Scientist: The target is an iron-sulfur cluster assembly accessory protein from Pseudomonadota.

Target sequence: MLTLSDAAVSQIRWSAAQSGCEGAALRVAARLGADGSLDYGMGFDDPGDDDLNLEFDGLVVLVAPSSQPLLDGTTLDFVELEPGQSAFIFVPPQHCANDTEKAARGGCGSGGCGNCRSA

Starting minibinder sequence: SYRRALVYARVKTRRVKTKYGTMRLLVVTEYRFKGEKEIIPTDFYIQMAENKKIIDGGIYRMTLIFPNENSYEPLFWWFIEPVPN

Structure prediction before any mutation:
């Protein structure tokens, strides 16, 4: 299951307030490229029928079916890299370092990655 | 309301020390909105896969999310794509 840290939730809520959309849901997405590389994306969105709806301190987080297996066990955190500079980072589970090929194989079935659900 | 915009962004890679270890991040150093000429400097960090090929100083197309129509400081990002020369 995807987990958001308290820092990530706080920053996302602050961002929603700056946008005038304090009740907005945040979509978190992941996809695999043909080379097995994992890409992440995040942004405000509306719920879809098949989304997994998660809640963290009242923040609704949406995860599409294709992203769900790629984000399982992942933590989204908001970390300070240096004074005055912070970033969102995705931290995957550190269960078995040699399972990269399994993750790539498991992600190949989604098809049509990068086809946008743009506004 | 937030603004979702397609941009052409100049990027570089940077390895940064975090509480989770050293991570490879992408830094957007400047961008322009699609269809516009003005180049806007920024310092926005996004995460990418460790093995994704990125050309330092290269231009990539991406969608950035901004808090409103008057802000040039991105909040979030969607997947990036290379841009043909």
């Amino acid at each position: 299951m995807l987990t958001l840290s308290d820092a990530a939730v706080s920053q996302i809520r602050w961002s929603a307030a700056q946008s005038g959309c304090e009740g907005a849901a945040l979509r978190v997405a992941a996809r695999l490229g043909a080379d097995g590389s994992l890409d992440y994306g995040m942004g405000f969105d509306d719920p879809g029928d098949d989304d997994l709806n998660l809640e963290f301190d009242g923040l609704v987080v949406l995860v599409a079916p294709s992203s769900q297996p790629l984000l399982d066990g992942t933590t989204l955190d908001f970390v300070e890299l240096e004074p005055g500079q912070s970033a969102f980072i995705f931290v995957p589970p550190q269960h078995c370092a040699n399972d990269t090929e399994k993750a790539a194989r498991g992600g190949c079935g989604s098809g049509g990655c990068g086809n946008c659900r743009s506004a | 309301s937030y603004r979702r915009a397609l941009v052409y962004a100049r990027v570089k890679t940077r390895r940064v020390k975090t509480k989770y270890g050293t991570m490879r991040l992408l830094v957007v150093t400047e961008y322009r909105f699609k269809g516009e000429k003005e180049i806007i400097p920024t310092d926005f960090y996004i995460q990418m896969a460790e093995n994704k090929k990125i050309i330092d100083g290269g231009i990539y197309r991406m969608t950035l999310i901004f808090p409103n129509e008057n802000s040039y400081e991105p909040l979030f990002w969607w997947f990036i794509e290379p841009v043909p020369n």

All structures and effects on binding are computed with a model rather than measured.

What does the binder mutation Ala49Glu do in the first round?

Colleague: Predicted binding is about the same. In this binder loop, alanine rests against target Ser37 and Leu38. Glutamate keeps both contacts and adds a hydrogen bond to the Leu38 backbone, whose value may be offset by the cost of drawing a carboxylate out of water. The starting design remains the parent sequence, the one each round builds on.

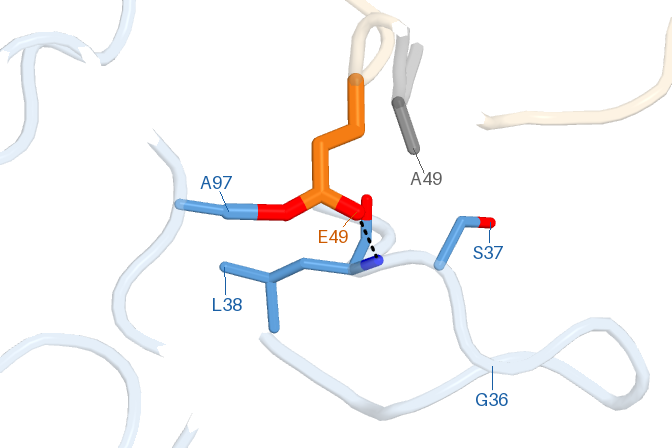
Ala49Glu, with the old side chain in gray, the new one in orange, and target Gly36, Ser37, Leu38 and Ala97 in blue. Throughout, dashed lines are the polar contacts of just the one model drawn; some don't hold up in repeat predictions, and the text doesn't count them.

Scientist: What about Asp43Ser together with Leu75Ser?

Colleague: The pair makes little difference to predicted binding and is not kept. At loop position 43, serine preserves the backbone hydrogen bond to target Gln85 and adds one from its side chain. On the fifth strand, binder Leu75 lies against target Ser15, whereas serine only grazes Ser15 and Phe88. A polar gain may balance lost packing, or neither may matter much.

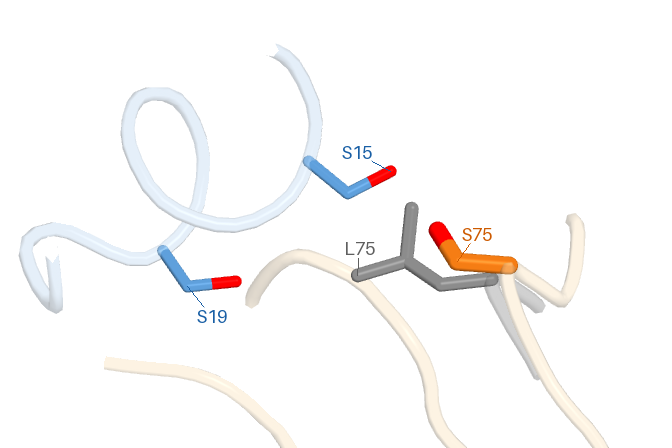
Leu75Ser beside target Ser15 and Ser19.

Scientist: How does Val16Ala fare on the first strand?

Colleague: Predicted binding holds level. Valine only brushes target Leu81, and so does alanine, so there is probably little packing to lose by trimming the side chain. Val16 stays.

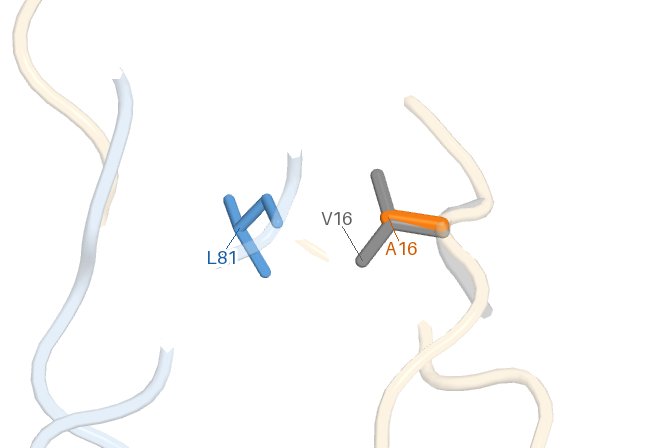
Val16Ala near target Leu81.

Scientist: And the loop mutation Tyr20Glu?

Colleague: There is no real change in predicted binding. Tyrosine hydrogen-bonds to target Asp77 and leans on both Asp77 and Val91. Glutamate still reaches Val91 but puts a negative charge close to Asp77. That looks unfavorable, and the contacts don't explain why it is tolerated. The parent sequence keeps tyrosine.

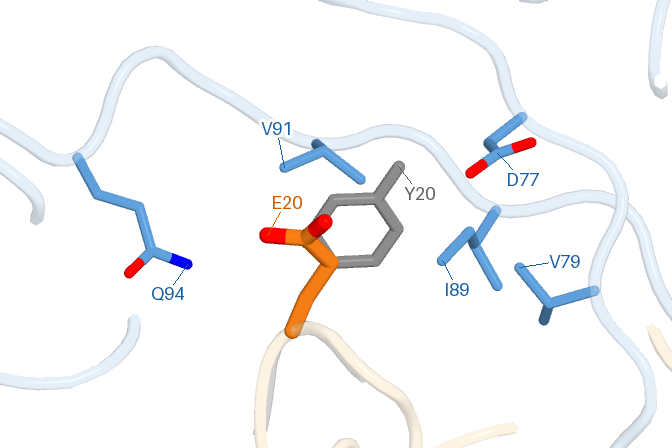
Tyr20Glu with target Asp77, Val79, Ile89, Val91 and Gln94.

Scientist: What comes of combining Tyr2Leu and Phe76Met?

Colleague: Predicted binding is comparable, so neither carries forward. In the binder's opening loop, leucine retains tyrosine's contact with target Phe44 and adds Ser19 and Cys21. On the fifth strand, methionine sits where the ring does, against target Ile12, Leu26, Met42, Gly43 and Phe44, but misses Ser15 and Phe88. A flexible hydrophobic chain plausibly suits this greasy patch, though the other mutation could be masking a cost.

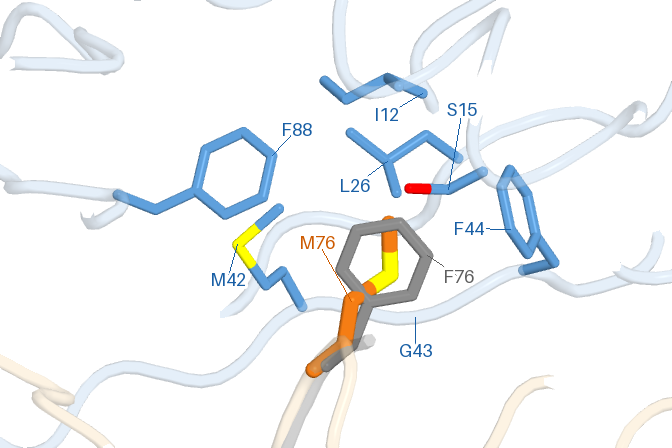
Phe76Met among target Ile12, Ser15, Leu26, Met42, Gly43, Phe44 and Phe88.

Scientist: What happens with Pro67Ala?

Colleague: Predicted binding is stronger, and this variant becomes the parent sequence. Either loop residue touches target Gln18 and makes a backbone hydrogen bond to target Ser19, so the direct contacts don't account for the gain. Proline's ring restricts the backbone, and removing it may let the loop settle more comfortably against the target's helix.

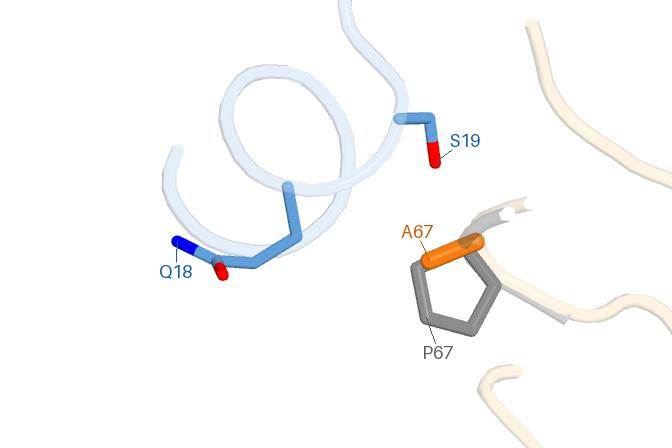
Pro67Ala next to target Gln18 and Ser19.

Scientist: How does Phe79Ala compare with that parent sequence?

Colleague: It leaves predicted binding roughly where it is. The ring of this loop residue spreads across target Ala29, Ala30, Arg31, Asp39, Tyr40 and Gly41, while alanine makes no lasting contact. The salt bridge from binder Glu81 to target Arg31 also disappears. Why these losses cost so little is unclear, but a broad footprint evidently need not make a residue essential. Phe79 is retained.

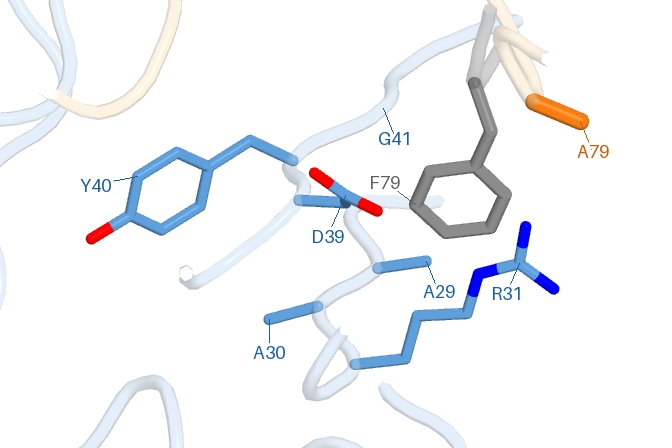
Phe79Ala with target Ala29, Ala30, Arg31, Asp39, Tyr40 and Gly41.

Scientist: And Phe79Tyr at the same position?

Colleague: Again, predicted binding hardly moves. Tyrosine covers the same target surface apart from Gly41, and its hydroxyl gains no hydrogen bond to the target. Taken with alanine, this suggests a permissive position. The parent sequence is unchanged.

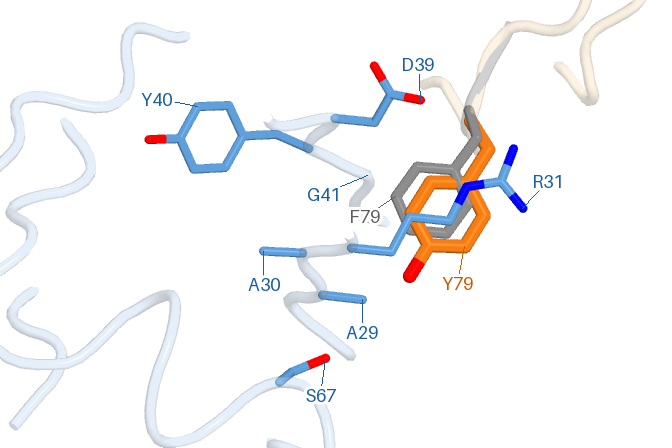
Phe79Tyr facing target Ala29 to Arg31 and Asp39 to Gly41.

Scientist: What does Leu25Val do on the second strand?

Colleague: The two versions are similar in predicted binding. Leucine nestles against target Leu81 and Ile89, which the shorter valine scarcely reaches. Binder Val16 now presses on target Leu81, perhaps making up some of the difference. The mutation is set aside.

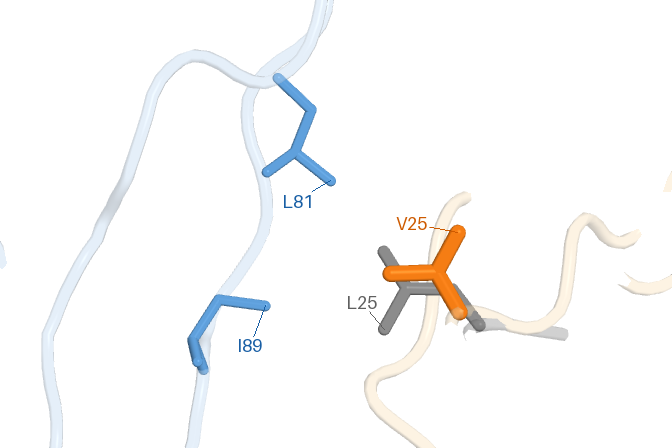
Leu25Val opposite target Leu81 and Ile89.

Scientist: What about Phe44Glu, on the binder's third strand?

Colleague: Predicted binding is weaker, so phenylalanine stays. Neither residue is in steady contact with the target, which points to an indirect effect. Replacing a hydrophobic ring with a charge may disturb the binder's own packing. Elsewhere, binder Ala67 loses its hydrogen bond to target Ser19, although binder Tyr2 gains one to the backbone of the target's Phe44.

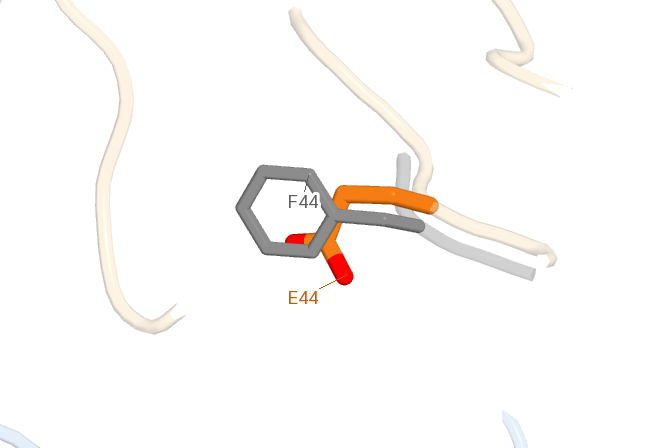
Binder mutation Phe44Glu, with no target residue close enough to be drawn.

Scientist: How does Lys19His turn out?

Colleague: It has no appreciable effect on predicted binding. The loop lysine forms a salt bridge with target Asp77, and histidine replaces that with a hydrogen bond, while binder Tyr20 picks up contact with target Ile89. A polar partner may be enough here, even without a full positive charge. Lys19 remains.

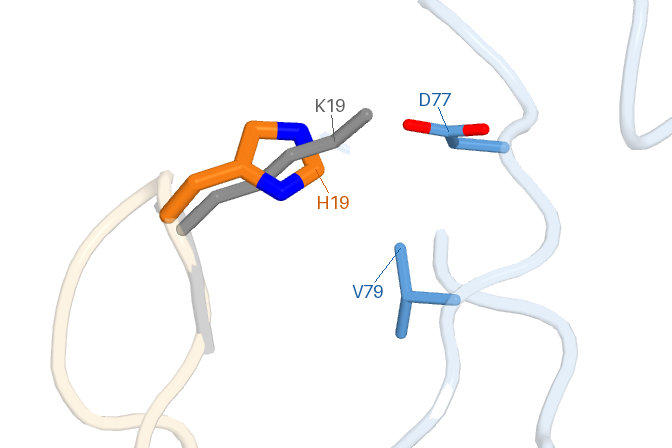
Lys19His near target Asp77 and Val79.

Scientist: What is the result of Leu25Phe with Met48Ile?

Colleague: Predicted binding is far stronger, and both mutations enter the parent sequence. Phenylalanine meets the same target residues as leucine, Leu81 and Ile89, and binder Tyr20 also gains contact with Ile89. The broad ring may cover this hydrophobic surface in a way that neither leucine nor valine can. Loop position 48 has no persistent target contact as methionine or isoleucine, but the branched residue could shape the loop. Neither mutation is tested alone, so the gain belongs to the pair.

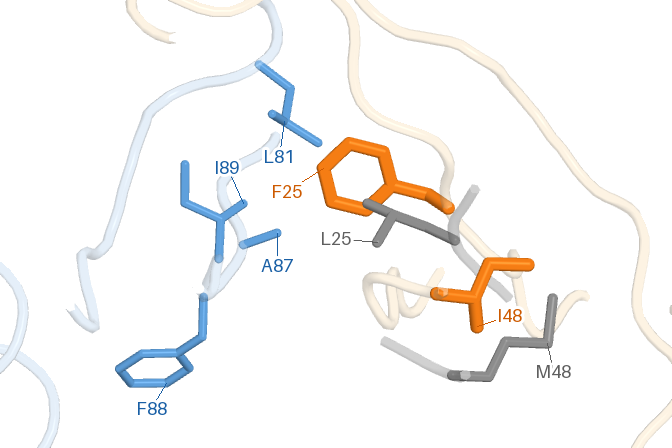
Leu25Phe and Met48Ile, with target Leu81, Ala87, Phe88 and Ile89.

Scientist: And Ser1Thr, at the binder's amino terminus?

Colleague: That gives weaker predicted binding, and serine is kept. Both residues make the same backbone-to-backbone hydrogen bond with target Ser19. Threonine's extra methyl group might restrict how the chain end sits, but the contacts themselves offer no explanation.

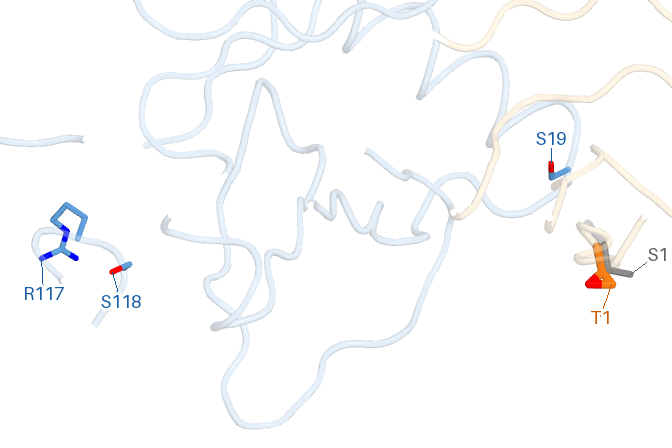
Ser1Thr with target Ser19, Arg117 and Ser118.

Scientist: What does Ile80Phe do?

Colleague: It makes predicted binding stronger, so Phe80 joins the parent sequence. This loop position only skims target Arg31 with either side chain, and no new contact accounts for the improvement. One possibility is that the larger ring steadies the neighboring binder stretch from Phe76 to Phe79, which lies along the target.

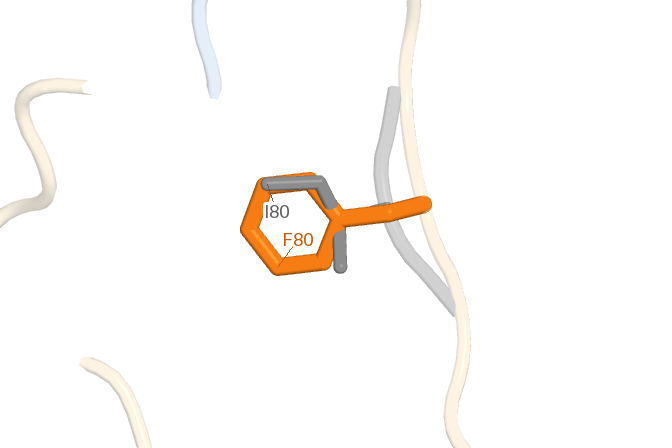
Ile80Phe, with no target residue near enough to appear.

Scientist: How about the loop mutation Lys52Tyr?

Colleague: Predicted binding comes out weaker. Lysine touches target Ser37 and forms a salt bridge with target Asp39. Tyrosine lies against Asp39 and hydrogen-bonds to it, but cannot pair with its charge. The flanking binder residues also let go, Asn51 of target Ser37 and Lys53 of target Asp35. Losing the charge, or fitting in a rigid ring, may unseat the loop. Lys52 stays.

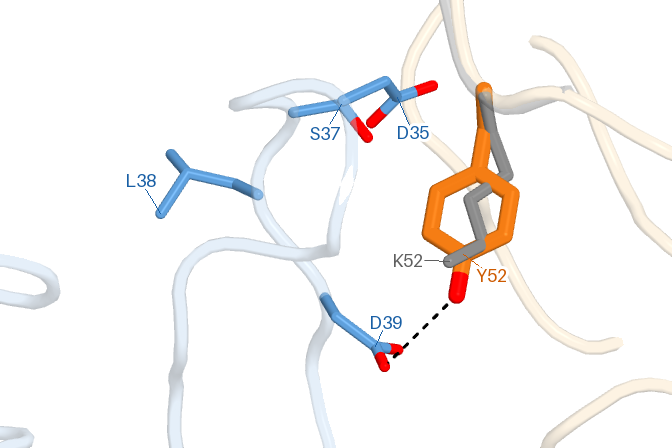
Lys52Tyr beside target Asp35, Ser37, Leu38 and Asp39.

Scientist: What happens with Tyr20Trp?

Colleague: Predicted binding is essentially unchanged. Tryptophan preserves the hydrogen bond to target Asp77 and the contacts with Ile89 and Val91, giving up only the packing against Asp77. Both side chains offer a ring and a hydrogen-bond donor, but glutamate is tolerated in an earlier round too, so the position seems undemanding. Tyrosine is retained.

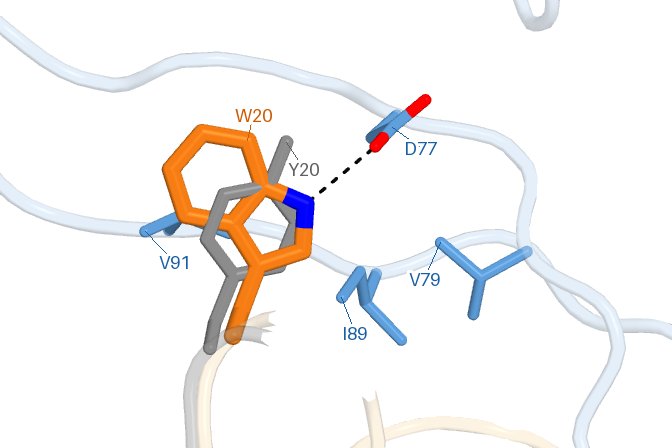
Tyr20Trp with target Asp77, Val79, Ile89 and Val91.

Scientist: And Tyr45Asp combined with Trp77Thr?

Colleague: Together they give weaker predicted binding, and neither is adopted. On the third strand, tyrosine rests on target Leu81 and Gln85; aspartate still touches Leu81 and hydrogen-bonds to Gln85. On the fifth strand, tryptophan lies against target Gly41, Met42, Phe88 and Phe90 and donates a hydrogen bond to the Tyr40 backbone. Threonine loses all of that, keeping only the position's backbone pairing with Met42. Uncovering that hydrophobic patch is a likely cause, though a charge beside target Leu81 could also hurt, and this round cannot separate the two.

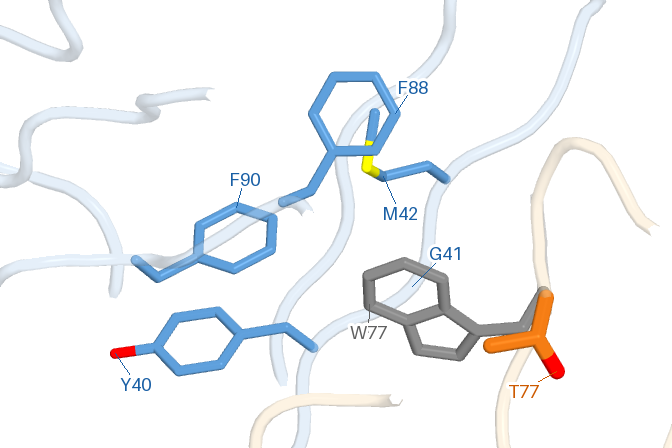
Trp77Thr among target Tyr40, Gly41, Met42, Phe88 and Phe90.

Scientist: Which design is best overall?

Colleague: The one carrying Leu25Phe, Met48Ile, Pro67Ala and Ile80Phe. Its predicted binding is far stronger than the starting design's, and its interface is modelled with confidence.

Final sequence: SYRRALVYARVKTRRVKTKYGTMRFLVVTEYRFKGEKEIIPTDFYIQIAENKKIIDGGIYRMTLIFANENSYEPLFWWFFEPVPN

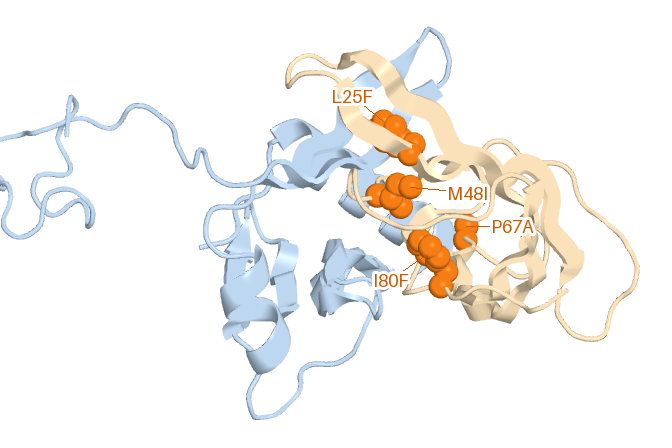
The whole final complex, with the target in pale blue, the binder in pale orange and the side chains that differ from the start as orange spheres.

Scientist: So what does this target want from a binder?

Colleague: The predictions favor large hydrophobic side chains over two patches. Binder Phe76 and Trp77 cover the surface around target Met42, Phe44, Phe88 and Phe90, with Trp77 also pairing backbone to backbone. Binder Met23, Phe25 and Tyr45 cover target Leu81 and Ile89, and the largest gain comes from Phe25 together with Ile48.

Around those patches, the favored design matches the target's acids with positive charges: binder Lys52 with Asp39, Lys19 with Asp77 and Arg14 with Glu82. Lysine does better than tyrosine at 52, while histidine serves at 19. The predictions also prefer binder Ala67 and Phe80, for reasons the contacts don't reveal, and tolerate the substitutions tried at 16, 20, 49 and 79. They argue against threonine at position 1, glutamate in place of the binder's Phe44, and exchanging Tyr45 and Trp77 together for small polar or charged residues.